Antibody Fv variants against a streptococcal AraC-type domain

A loop glutamine, contacted by both chains of the starting antibody, marks the binding site on this AraC-type arabinose-binding/dimerisation domain-containing protein from Streptococcus. All structures and outcomes here come from computation, and none is measured.

Target sequence: MLADLLELVRYHDDQIASRSLHQSLGFKQSVVLYAMYQGETISNESSPEGKLLLVLEGRLLVSLTDQTHDVKAGGLISISAHQSYHLEAVTNCKYLQIEMV

Starting Fv: VH: QVQLVQSGAEVKKPGASVKVSCKGSGYSLKYSYIHWVRQAPGQRLEWIGEIDPEDGKPKYNQKFKGRVTLTVDISASTAYMELSSLRSEDTAVYYCARHRNRRGILQQLRIWGQGTLVTVSS VL: DVVMTQSPLSLPVTPGEPASISCRSSQSLVYVGGINLLNWYLQKPGQSPQLLIYGASNNASGVPDRFSGSGSGTDFTLKISRVEAEDVGVYYCMQTRHSPPTFGQGTKVEIK

Numbering runs sequentially along each chain. Antibody residues carry VH or VL, and the others belong to the target. At the start, VH Arg110 and VL Tyr54, Asn59 and Ser61 hydrogen-bond to the glutamine, Gln38. In CDR-H3, VH Arg100 forms a salt bridge with Asp14, while VH Ile105 and Leu106 make backbone hydrogen bonds to Glu88. Each mutant is built from and compared with the incumbent, the best design so far.

Mutating VL asparagine 59 to arginine and VL alanine 60 to phenylalanine gives a design predicted to bind worse. In the incumbent's CDR-L2, the asparagine makes a backbone hydrogen bond to Gln38, which the alanine only grazes. The mutant cannot be placed reliably on the target, and the effects of its two larger side chains cannot be separated.

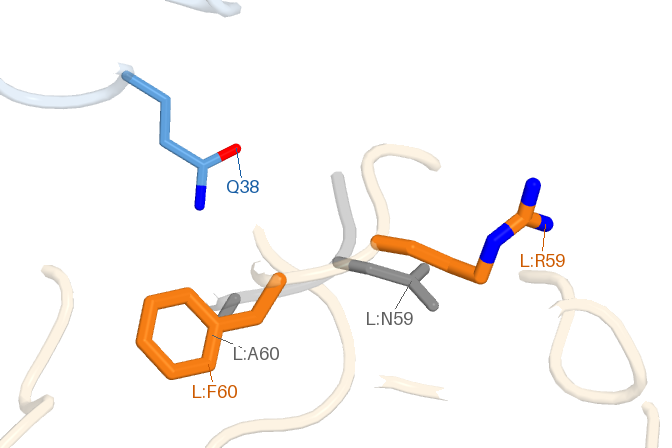
VL asparagine 59 to arginine and alanine 60 to phenylalanine near Gln38, with old side chains gray, new ones orange and target residues blue. These views use one predicted model apiece and draw its polar contacts as dashes; a bond that most other predictions lack is treated as absent in the text.

VH leucine 106 to valine, with VL serine 61 to leucine, comes out behind in the prediction. VH Leu106 rests against Glu88 and Val90, and VL Ser61 hydrogen-bonds to Tyr37 as well as Gln38. Shortening the former or removing the latter's hydroxyl could matter, but the mutant's position is too uncertain to tell.

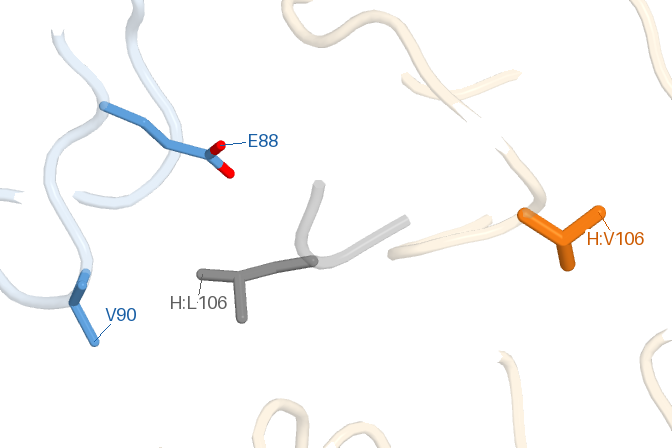
VH leucine 106 to valine, overlaid on the incumbent's pose beside Glu88 and Val90.

With VL glycine 33 to valine, the Fv is expected to be a stronger binder and becomes the incumbent. The glycine has no stable target contact, and the valine only brushes Asp70. Its CDR-L1 neighbours gain more: VL Gly34 makes a backbone hydrogen bond to Arg59, and VL Ile35 settles against Asp70. Valine restricts the backbone more than glycine does, so it may steady the loop in a shape that suits this surface.

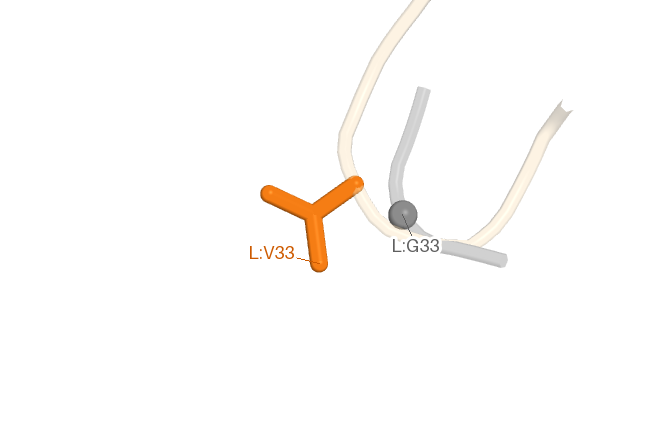
VL glycine 33 to valine in close-up.

The mutant combining VL valine 32 to isoleucine with VL tyrosine 54 to glutamate is predicted to bind far worse. VL Val32 lies against Thr68, while the framework residue VL Tyr54 packs against Gln38 and Val90, hydrogen-bonding to the former and to the latter's backbone. No dependable arrangement emerges for the mutant. Trading that ring for a carboxylate seems the more disruptive change, although it is not isolated.

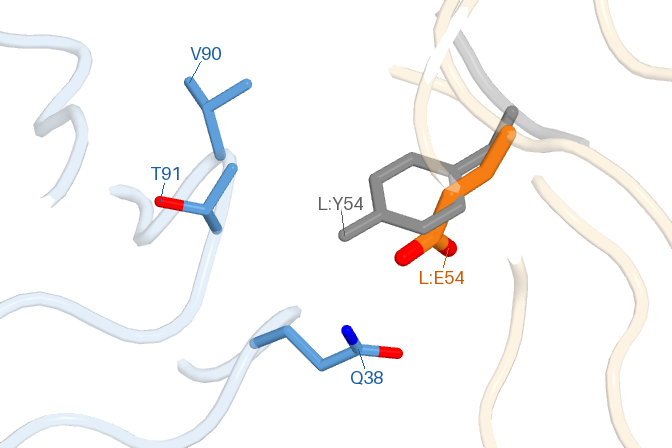
VL tyrosine 54 to glutamate, overlaid on the incumbent's pose beside Gln38, Val90 and Thr91.

VH arginine 110 to serine comes out ahead in the prediction and is carried forward. The arginine hydrogen-bonds to Gln38 and leans on it, whereas the serine makes no lasting contact. Lost contacts do not explain a gain, though a small residue may leave more room for the others gathered around Gln38.

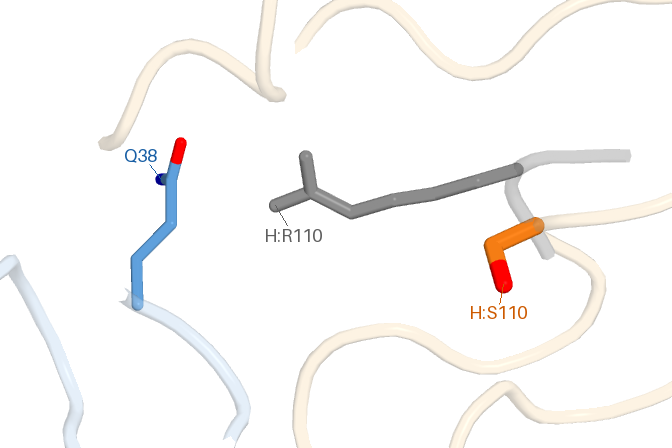
VH arginine 110 to serine beside Gln38.

Changing VH lysine 30 to threonine and VH arginine 103 to asparagine is expected to give a weaker binder. The lysine, in CDR-H1, skims Asp14 and Glu40, and the threonine loses even that. The arginine's backbone hydrogen bond to His86 gives way to a faint contact. Side chains can influence where the backbone sits, which may account for the lost bond, but either mutation could be responsible.

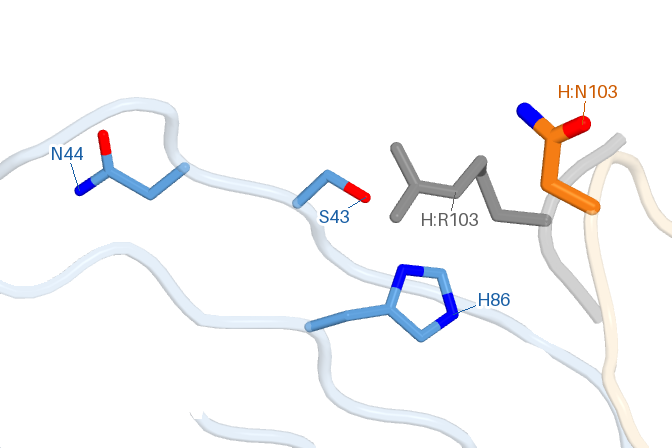
VH arginine 103 to asparagine near Ser43, Asn44 and His86.

VH arginine 100 to glycine, together with VH glycine 104 to aspartate, falls far behind in the prediction. Glycine cannot replace the salt bridge to Asp14, and the aspartate brings negative charge to a position that lightly touches Thr41 and Glu88. The mutant has no trustworthy modelled position, but both changes plausibly suit this acidic surface poorly.

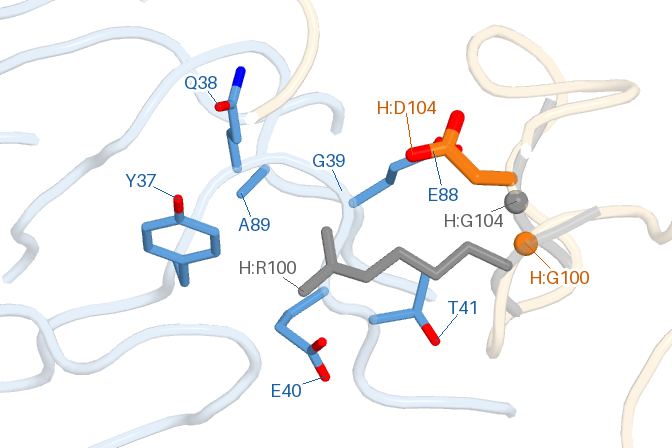
VH arginine 100 to glycine and glycine 104 to aspartate, overlaid on the incumbent's pose near Gln38, Glu40, Thr41 and Glu88.

The Fv carrying VH glutamine 107 to glycine is predicted to bind worse. The glutamine makes only glancing contact with Gln38, Gly39 and Glu88, and the glycine has no steady partner. Those light contacts may add up, or glycine may make CDR-H3 too flexible.

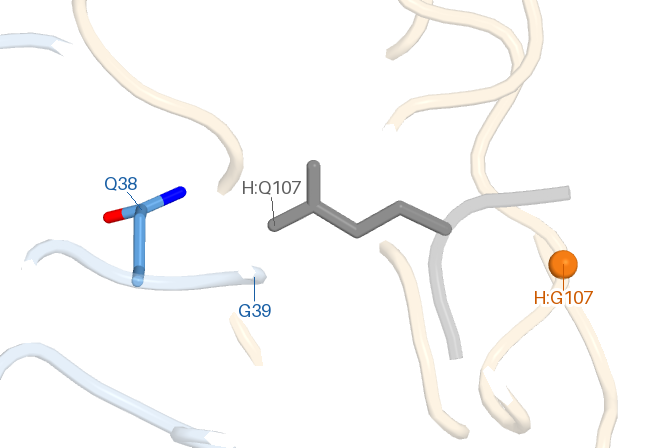
VH glutamine 107 to glycine beside Gln38 and Gly39.

VL serine 61 to leucine, this time alone, is expected to make a weaker binder. Leucine still lies against Tyr37 but loses the serine's hydrogen bond to it and the backbone bond to Gln38. A new hydrogen bond from VH Asn101 to Glu40 apparently fails to compensate, suggesting that a small polar side chain fits this target loop better than a larger hydrophobic one.

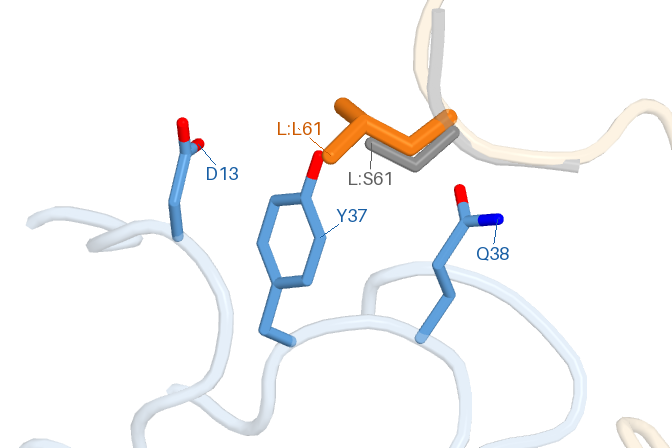
VL serine 61 to leucine near Asp13, Tyr37 and Gln38.

For VH glycine 104 to asparagine, predicted binding is far worse. The glycine just reaches Thr41 and Glu88, and the mutant's placement is unreliable. Since a neutral side chain fares badly here, charge need not explain the earlier aspartate-containing mutant. The position may lack room, or require backbone angles that glycine adopts most easily.

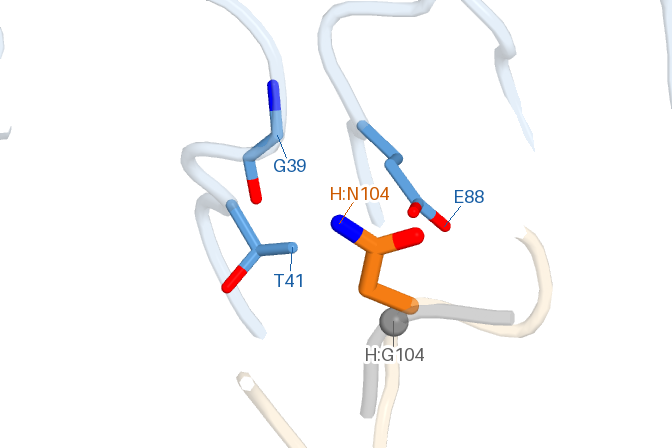
VH glycine 104 to asparagine, overlaid on the incumbent's pose beside Gly39, Thr41 and Glu88.

The prediction puts VH isoleucine 105 to asparagine behind the incumbent. Asparagine keeps the backbone hydrogen bond to Glu88 and adds a side-chain bond to it, but gives up the isoleucine's packing against Leu61. That hydrophobic contact appears to be worth more, perhaps because an amide must shed bound water to form its new bond.

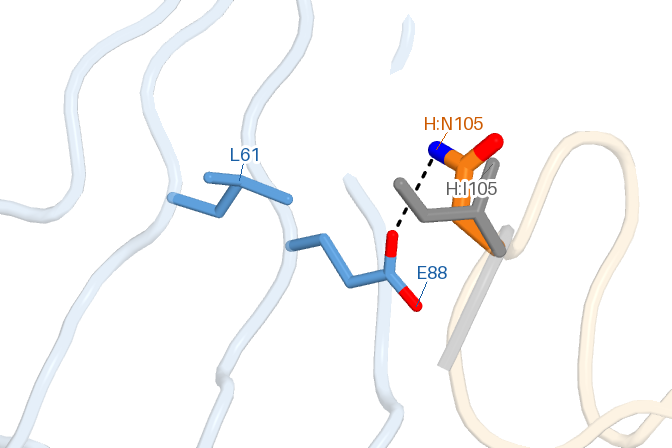
VH isoleucine 105 to asparagine beside Leu61 and Glu88.

Pairing VH histidine 99 to lysine with VL alanine 60 to phenylalanine yields a mutant predicted to bind better, and both mutations are kept. Neither residue at VH 99 holds a target contact, and the phenylalanine grazes Gln38 as the alanine does. VL Tyr54 even loses its hydrogen bond to Gln38. The contacts leave the gain unexplained, and neither mutation can be credited alone. Phenylalanine is at least tolerated in this setting, which casts suspicion on its earlier partner, VL Arg59.

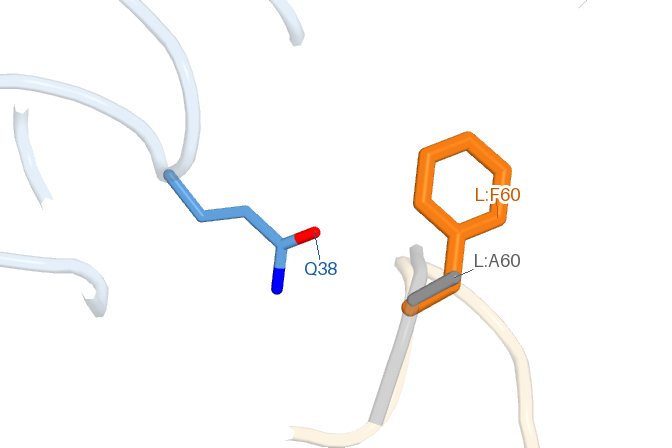
VL alanine 60 to phenylalanine beside Gln38.

With VH asparagine 101 to serine and VH leucine 106 to aspartate, the Fv is expected to be a much weaker binder. In the incumbent, the asparagine rests on Thr41 and hydrogen-bonds to it, while the leucine lies across Glu88 and Val90. The mutant's contacts cannot be assigned with confidence. Serine may be too short, and aspartate would replace hydrophobic packing with a negative charge next to Glu88.

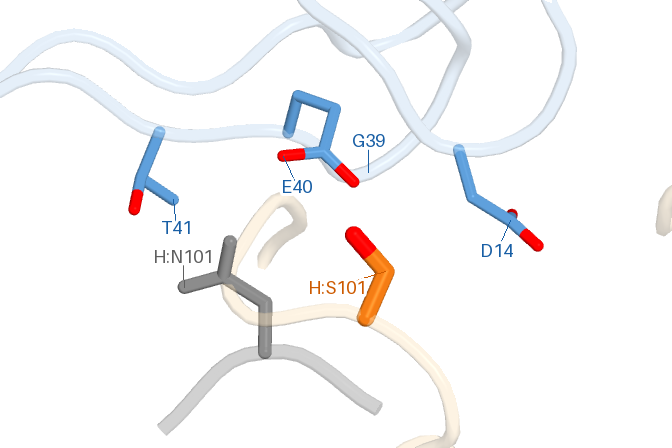
VH asparagine 101 to serine, overlaid on the incumbent's pose near Asp14, Gly39, Glu40 and Thr41.

VL tyrosine 54 to lysine comes out far behind in the prediction. The tyrosine lies against Gln38 and hydrogen-bonds to the Val90 backbone, and without it no convincing complex is modelled. Mutants with either charge at this position fare badly, which points to a need for the ring and its hydroxyl.

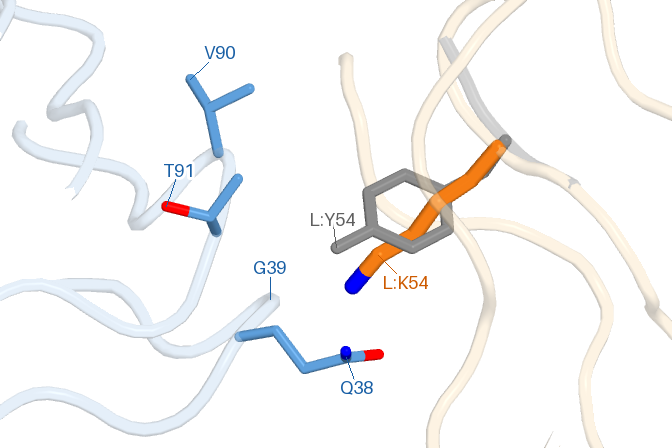
VL tyrosine 54 to lysine, overlaid on the incumbent's pose near Gln38, Gly39, Val90 and Thr91.

The VH glutamine 107 to threonine mutant is predicted to bind much worse. In the current incumbent, the glutamine hydrogen-bonds to Gln38 and sits against Gly39. Threonine merely skims Glu88, and although VL Tyr54 regains its bond to Gln38, this does not make up the loss. The short, branched side chain probably lacks the necessary reach, as glycine would.

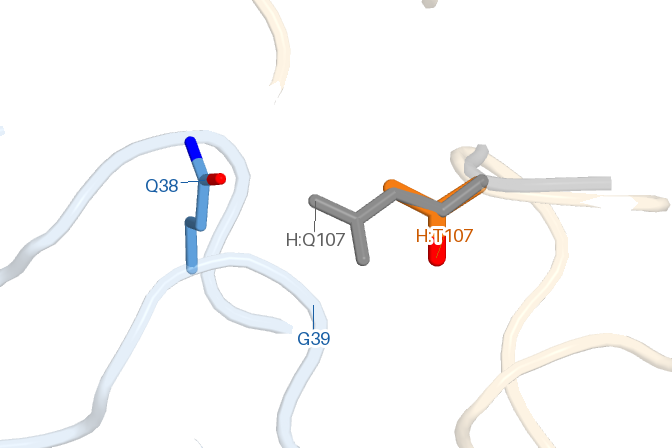
VH glutamine 107 to threonine beside Gln38 and Gly39.

The best design overall carries VL glycine 33 to valine, VH arginine 110 to serine, VH histidine 99 to lysine and VL alanine 60 to phenylalanine. It is predicted to bind far better than the starting Fv, and its interface is modelled with confidence.

Final Fv: VH: QVQLVQSGAEVKKPGASVKVSCKGSGYSLKYSYIHWVRQAPGQRLEWIGEIDPEDGKPKYNQKFKGRVTLTVDISASTAYMELSSLRSEDTAVYYCARKRNRRGILQQLSIWGQGTLVTVSS VL: DVVMTQSPLSLPVTPGEPASISCRSSQSLVYVVGINLLNWYLQKPGQSPQLLIYGASNNFSGVPDRFSGSGSGTDFTLKISRVEAEDVGVYYCMQTRHSPPTFGQGTKVEIK

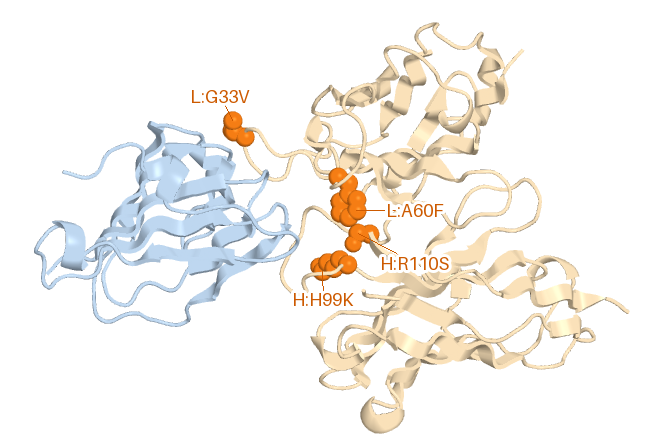
The final complex, with the target pale blue, the Fv pale orange and side chains that differ from the start as orange spheres.

The predictions favor a CDR-H3 that makes backbone hydrogen bonds to His86 and Glu88, with glycine at VH 104, a hydrophobic side chain at VH 105 for Leu61, and a long polar one at VH 107 for Gln38. Paired mutations give less direct support to a positive VH Arg100 opposite Asp14, a polar VH Asn101 at Thr41, VH Arg103 against Ser43 and His86, and a hydrophobic VH Leu106 on Val90. Around Tyr37 and Gln38, the preference is for an aromatic, hydrogen-bonding VL Tyr54, a small hydroxyl-bearing VL Ser61, and serine over arginine at VH 110. VL Asn59 is probably worth retaining, while VH Lys99 and VL Phe60 are supported only as a pair. Valine at VL 33 appears to help CDR-L1 engage Arg59 and Asp70. The predictions argue against charge at VL 54, a side chain at VH 104, shortening VH 107, trading hydrophobic packing at VH 105 for a hydrogen bond and, less certainly, placing acidic residues near Glu88.